# Fitting a minibinder to a phosphopantetheine-binding protein

The target, a phosphopantetheine-binding protein from Actinomycetes, poses a problem of mixed chemistry: its helices interleave charged side chains with nonpolar ones. A binder must cover greasy surface without stripping water from charges that it cannot pair. All structures and binding effects here are computed estimates, untested by experiment.

Target sequence: MELGEIRAVLLDHPEVRDAAVIAHEQRIVAYVVGTTEVREHCERSLPEYMVPATVIAVDRIPLNANGKVDRRALPDPDQASTPDETVAPRTVAEERIADIWEELLGVRAGVHQSFFALGGHSILAVRLISRLRAEFEVTLPVRVVFERPTIAQLGEEVEARIRAEIAALSDAELLAGADKV

The 64-residue starting binder: RRFLRRDTYRLRERERRSGRPVTLELRRRPDGTWDVAILLRRGRSPFRISARKAEVLVAIFRAQ

In silico complex, binder last:
């Protein structure tokens, strides 16, 4: 199995900054820094049997003392989110995001699980953002899902944008008078 | 289930330009929407928001 070739193709993707590829229980698992939306890219450059079955987002590719990929520091593909898998929503924002994720992904996610590790992809990310905009009535660019792919992170982002909106409304009312809403 | 049990909430926030604290007052309307008023400034120009957004506002600021 040519795991190095798979890694090379992943790194050729303009939104992948680093990658590691492992064989796990007869399947190919890719860990990427950057976008996990790499399936179509891989399919164009690799035989079908070499396309990663699972793509997991990580903040960095950990290295051991020998400069090799430290597999023990990578998320376990079968239990990658096990410590975070059971964390239920802790805020109203997180609860509503979790409800939307359940509708889109078919599973009830823990707040630290990645949207993309649970089967999310770029088309679903667009739908997720559309749902978040409607639910929270905020401006939210699609790239936020790729940069902050967990319920907890999206909750923080939504809350920050709501705070900014209130602050901007206060400023506009002060300068322009009363006619808003 | 109704998340907000009270008809009035007061929340603290910071004014973006000055950084000064401001108090928001949320009051439930009969139709289930909410009025938001900024109590720190001379105007009381309420903004109408949905019940959904009011729940998020109260949760974000942990209601004072």
């Amino acid at each position: 199995m040519e795991l190095g070739e798979i890694r090379a193709v992943l790194l050729d993707h303009p939104e992948v900054r680093d990658a590691a590829v492992i064989a796990h229980e007869q399947r190919i698992v890719a860990y990427v820094v950057g976008t996990t939306e790499v399936r179509e890219h891989c399919e164009r450059s690799l035989p079908e049997y070499m396309v990663p079955a699972t793509v997991i987002a990580v903040d960095r590719i950990p290295l051991n003392a020998n400069g090799k990929v430290d597999r023990r520091a990578l998320p376990d593909p079968d239990q990658a989110s096990t410590p975070d898998e059971t964390v239920a929503p802790r805020t109203v924002a997180e609860e509503r995001i979790a409800d939307i994720w359940e509708e889109l992904l078919g599973v009830r996610a823990g707040v630290h699980q990645s949207f993309f590790a649970l089967g999310g992809h770029s088309i679903l990310a667009v739908r997720l953002i559309s749902r978040l905009r409607a639910e929270f009535e905020v401006t939210l660019p699609v790239r936020v899902v790729f940069e902050r792919p967990t319920i907890a992170q999206l909750g923080e982002e939504v809350e920050a944008r709501i705070r900014a909106e209130i602050a901007a409304l206060s400023d506009a009312e002060l300068l322009a008078g009363a006619d808003k809403v | 289930r109704r998340f907000l049990r009270r008809d009035t909430y007061r929340l603290r926030e910071r004014e973006r330009r000055s950084g000064r604290p401001v108090t928001l007052e949320l009051r439930r309307r009969p139709d289930g929407t909410w009025d938001v008023a900024i109590l720190l400034r001379r105007g009381r120009s309420p903004f109408r928001i949905s019940a959904r957004k009011a729940e998020v506002l109260v949760a974000i600021f942990r209601a004072q």

Each round makes one mutation in the parent sequence, the best design so far. At the outset, the binder has no reliably modeled position on the target.

## The binder's loops and helix

Here R17Q is examined, and predicted binding is essentially unaffected. A binder loop loses a positive charge, but neither version docks convincingly, so there are no contacts to interpret.

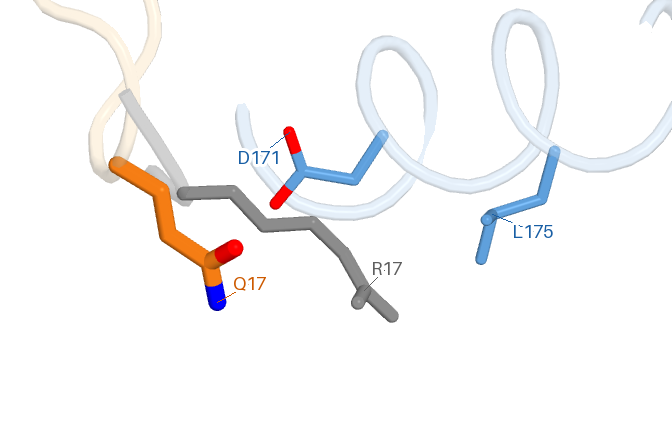
R17Q near target Asp171 and Leu175, with the old side chain in gray, the new one in orange and target residues in blue. Dashes in these pictures mark polar contacts in a single prediction; a bond that most other predictions lack is treated as absent in the text.

The computed binding call for G43S is no change. Serine restricts a loop more than glycine does, yet the binder's placement remains uncertain.

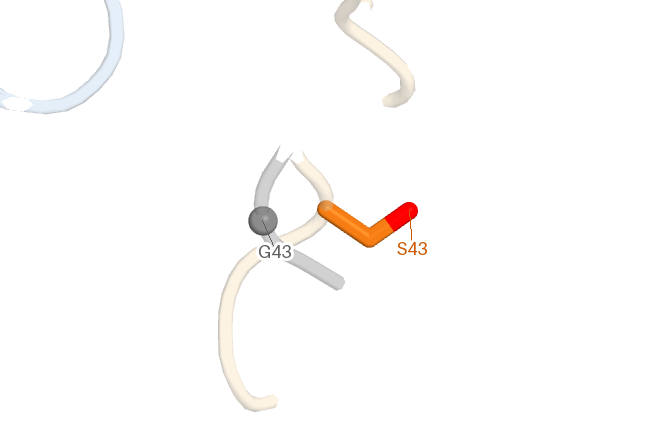
G43S, with the old binder laid onto the new pose and no target residue close enough to draw.

The V56A variant is set against the parent sequence, and its predicted binding is inferior. Alanine removes nonpolar bulk from the binder's helix. That may cost packing, although neither model is reliable enough to show it.

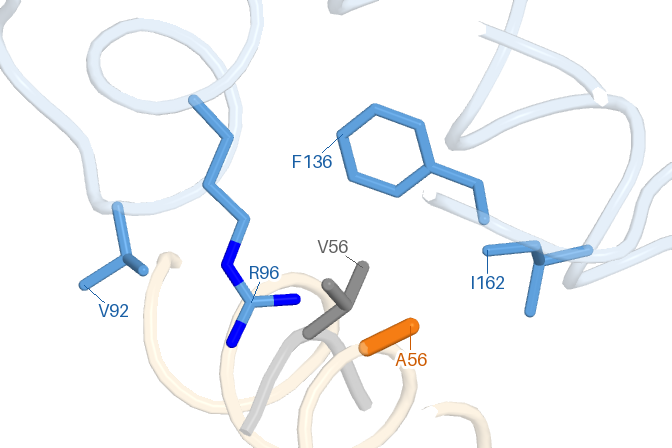
V56A with target Val92, Arg96, Phe136 and Ile162.

Against the parent sequence, R52Y is predicted to win on binding by a wide margin. With arginine at this helix position there is no dependable pose; with tyrosine, the ring packs against target Arg96, Glu135 and Phe136. An aromatic face plausibly suits both the phenylalanine and the carbon stems of the charged residues, whereas arginine might be repelled by Arg96. R52Y enters the parent sequence.

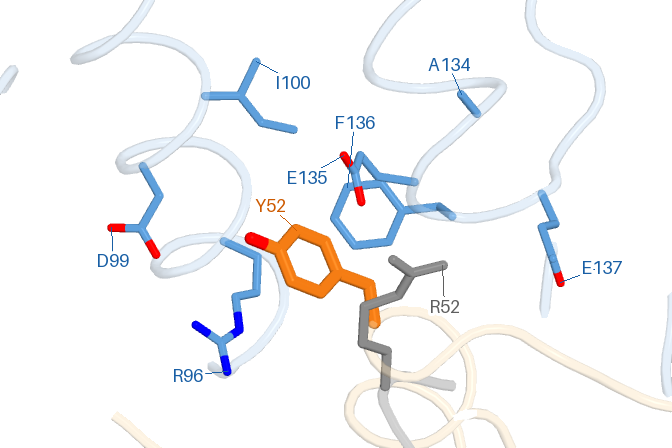
R52Y among target Arg96, Asp99, Ile100, Glu135 and Phe136.

## The helix and the segment leading into it

The expected effect of L40I on affinity is detrimental. Binder Leu40, in a loop, has no persistent target contact, while isoleucine reaches target Glu173 and Leu174. Elsewhere, binder Ile60 gains target Arg163 and binder Leu57 loses target Ile162. These exchanges do not clearly explain the decline, and leucine stays.

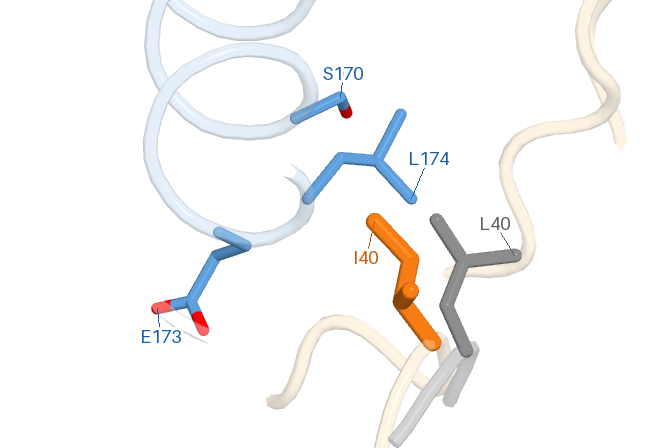
L40I beside target Ser170, Glu173 and Leu174.

With I60L, modeled binding is about the same. This binder helix position keeps target Glu159 and trades Ile162 for Arg163, while binder Arg1 loses its salt bridge to target Glu95. Either aliphatic shape seems acceptable, and the parent sequence keeps isoleucine.

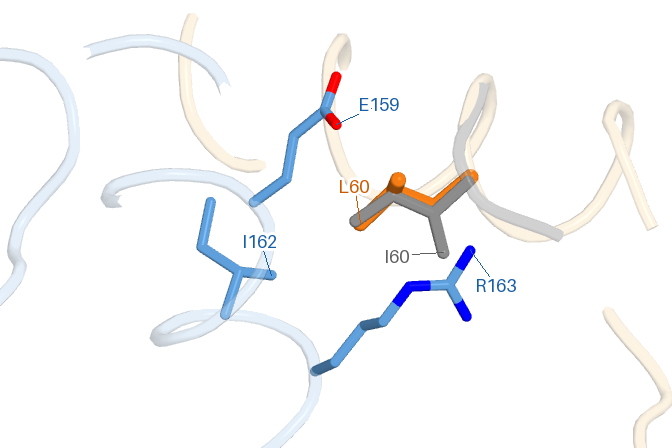
I60L with target Glu159, Ile162 and Arg163.

The computed call for I49N is a large loss. Binder Ile49, on a strand, only grazes target Glu137, yet asparagine leaves the complex without a trustworthy pose. Isoleucine may support the binder's own fold, a job for which a polar amide is poorly suited.

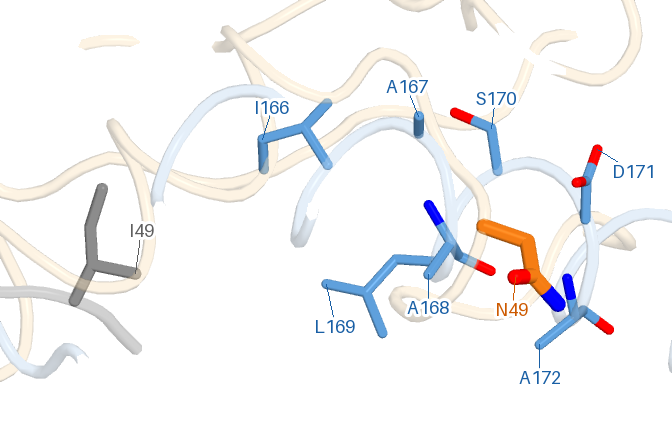
The I49N variant laid onto the earlier design's pose, with target residues Ile166 through Ala172.

Set against the parent sequence, Y52K proves far inferior in predicted binding. Lysine forms a salt bridge with target Glu135 but gives up the ring's packing. Binder Arg1 and Phe3 also lose contacts at target Glu95 and Arg96, and new contacts at target Glu137 and Ser170 do not compensate. With both arginine and lysine faring poorly, this position appears to need a broad ring more than a positive charge.

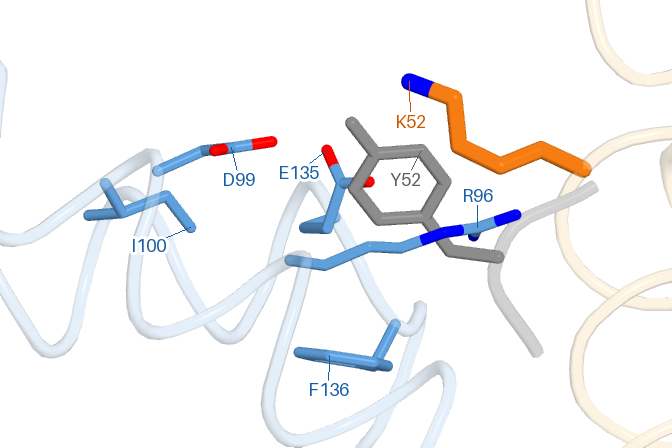
Y52K among target Arg96, Asp99, Ile100, Glu135 and Phe136.

## Around the rim of the interface

E15T likely wins on binding in the models. Binder Glu15, in a loop, brushes target Ser170 and Leu174, whereas threonine makes no lasting contact. Binder Leu40 gains target Glu173 and binder Ile60 gains target Arg163, while the Arg1 salt bridge and binder Leu57's contact with target Ile162 disappear. Removing a negative charge near target Asp171 and Glu173 may ease repulsion. E15T is carried forward.

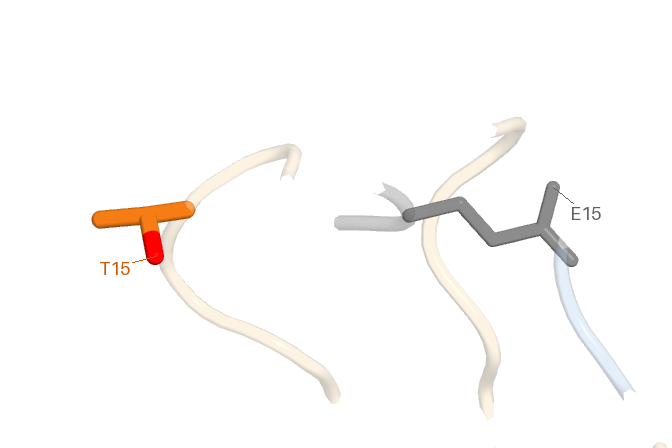
E15T, with the old binder laid onto the new pose and no target residue close enough to draw.

For S50H, the expected effect on affinity is detrimental. Binder Ser50, just before the helix, hydrogen-bonds to the backbone of target Glu135. Histidine keeps the packing and backbone hydrogen bond with target Glu137 but loses the Glu135 link, probably because its bulky ring cannot stand in for a small hydroxyl.

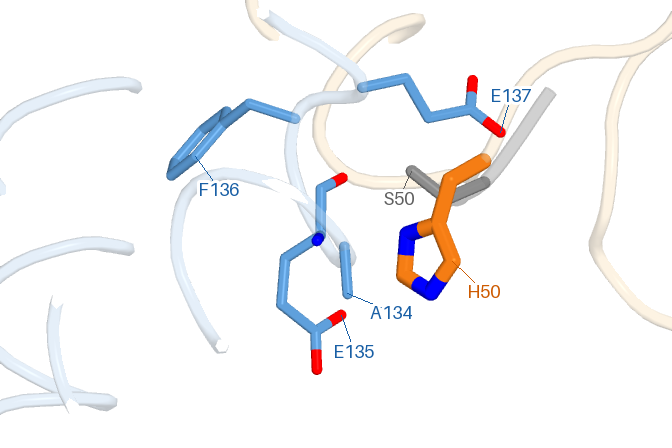
S50H beside target Ala134, Glu135, Phe136 and Glu137.

Next, F3Y is examined, and predicted binding is effectively unchanged. Both rings pack from the binder's N-terminal loop onto target Val92, Glu95 and Arg96. The added hydroxyl seems to contribute little, so phenylalanine remains.

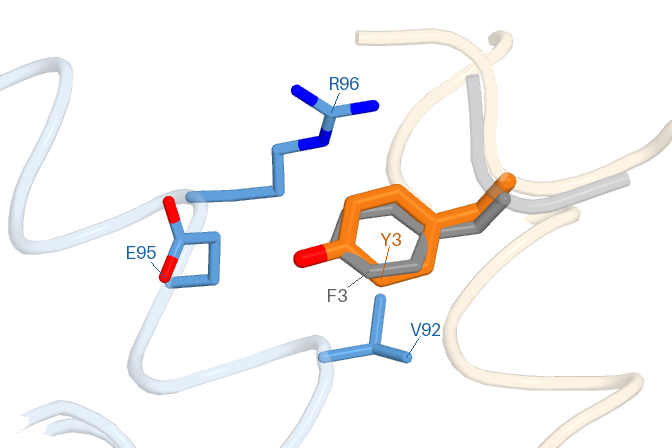
F3Y against target Val92, Glu95 and Arg96.

The modeled binding call for I49V is no change. Valine skims target Glu137 as isoleucine does; binder Leu57 regains target Ile162, and binder Val22 loses target Ser170. Taken with asparagine's result, this suggests that a branched nonpolar residue matters more than exact size. Isoleucine stays.

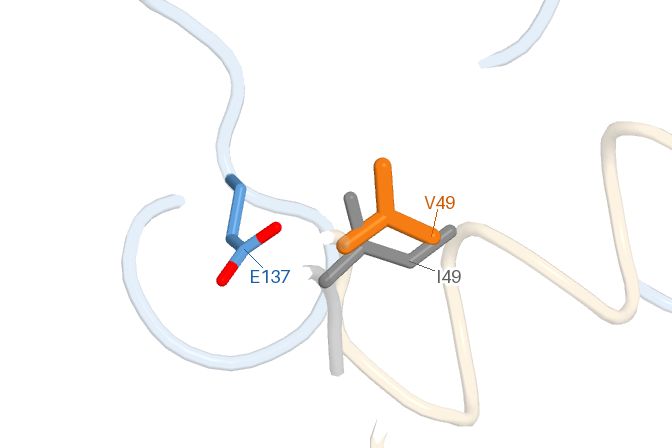
I49V near target Glu137.

Compared with the parent sequence, L40F has superior predicted binding. Binder Leu40 now rests on target Glu173, and phenylalanine gives that up without finding a steady partner, while binder Tyr52 gains target Ile100. Since isoleucine at position 40 touches more of the target yet fares worse, the benefit may be indirect, perhaps through the loop's shape. L40F joins the parent sequence.

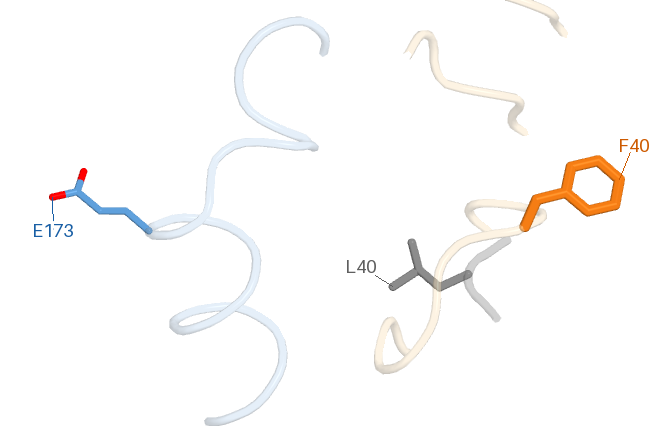
L40F near target Glu173.

## Facing the target's C-terminal stretch

S45V is predicted to lose heavily on binding. Binder Ser45, in a loop, has no consistent target contact, and valine only just reaches target Glu173. The pose shifts, with binder Arg1, Phe47 and Ile60 gaining target Glu95, Leu169 and Glu159, respectively. Those gains do not explain the loss; a branched side chain may distort the loop.

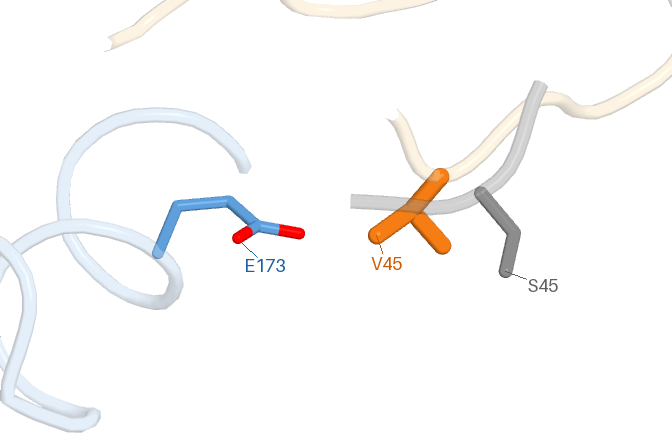
S45V near target Glu173.

The expected effect of E13Y on affinity is strongly detrimental. Binder Glu13, also in a loop, lightly touches target Ile166. Tyrosine packs against Ile166 and Ser170 and hydrogen-bonds to both, the former through its backbone. However, the binder moves, gaining contacts at target Ile166, Glu173 and Leu174 while its Tyr52 loses target Ile100. A good local fit may come at the expense of the overall one.

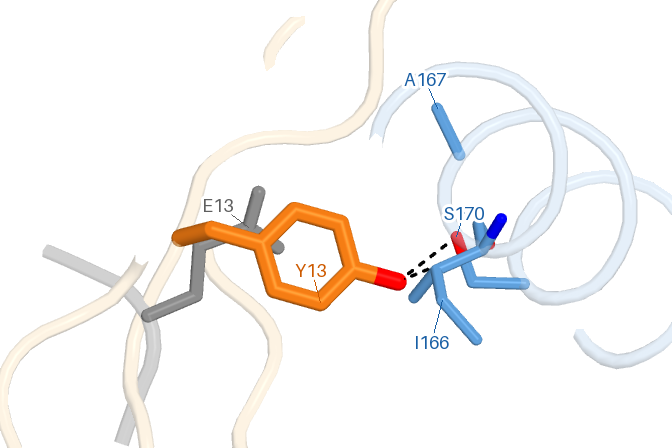
E13Y with target Ile166, Ala167 and Ser170.

Here F61Q is examined, and predicted binding is greatly diminished. Binder Phe61 packs from the helix onto target Ile166, and glutamine holds no stable contact. As the pose shifts, binder Glu13 and Thr15 pick up contacts, but Tyr52 loses target Ile100 and Ile60 loses target Ile162. A polar amide is probably poor cover for the nonpolar Ile166.

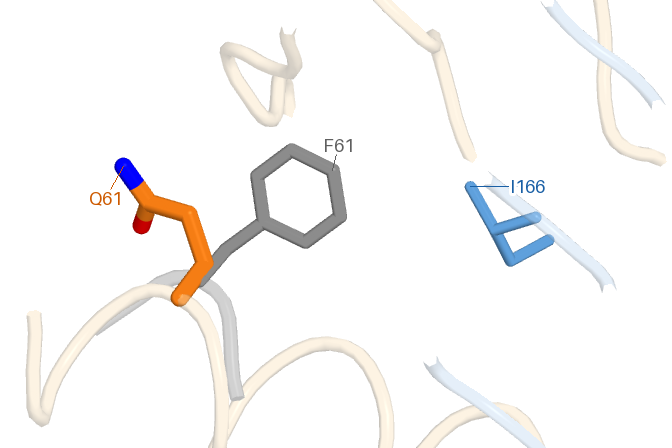
F61Q beside target Ile166.

## What this target wants from a binder

The best design combines R52Y, E15T and L40F. It has a confidently modeled interface and far better predicted binding than the start.

Its sequence: RRFLRRDTYRLRERTRRSGRPVTLELRRRPDGTWDVAILFRRGRSPFRISAYKAEVLVAIFRAQ

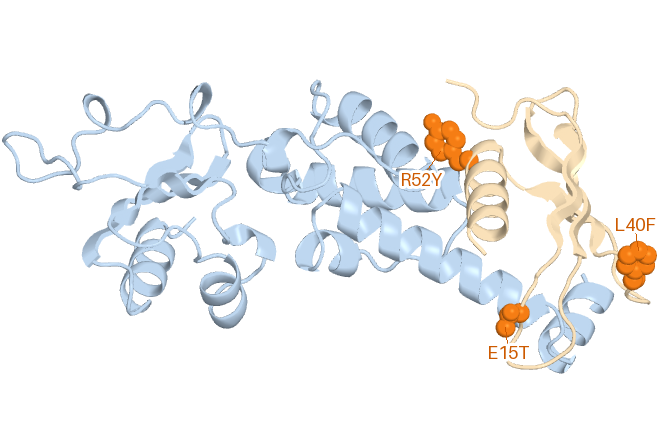
The final complex, with the target in pale blue, the binder in pale orange and side chains that differ from the start as orange spheres.

The predictions favor a binder helix with a largely nonpolar face. Its anchor is an aromatic ring, Tyr52, against target Arg96, Ile100, Glu135 and Phe136. Binder Val56 covers target Ala93, Phe136 and Ile162, position 60 accepts isoleucine or leucine, and Phe61 joins Leu57 on target Ile166. Beside the helix, binder position 3 takes either phenylalanine or tyrosine.

Polar contacts frame this core. Small Ser50 is favored against the target backbone at Glu135. The model also pairs binder Lys53 with target Glu165 and binder Glu55 with target Arg96, and hydrogen-bonds binder Arg16 to target Ile166, Ala167 and Ser170, although no round probes these residues.

Away from the core, the predictions favor threonine at binder position 15, phenylalanine at 40, and isoleucine or valine at 49. They argue against a positive charge at 52, alanine at 56, polar amides at 49 or 61, and histidine at 50. They also disfavor tyrosine at 13, isoleucine at 40 and valine at 45, each of which adds target contact yet lowers expected affinity.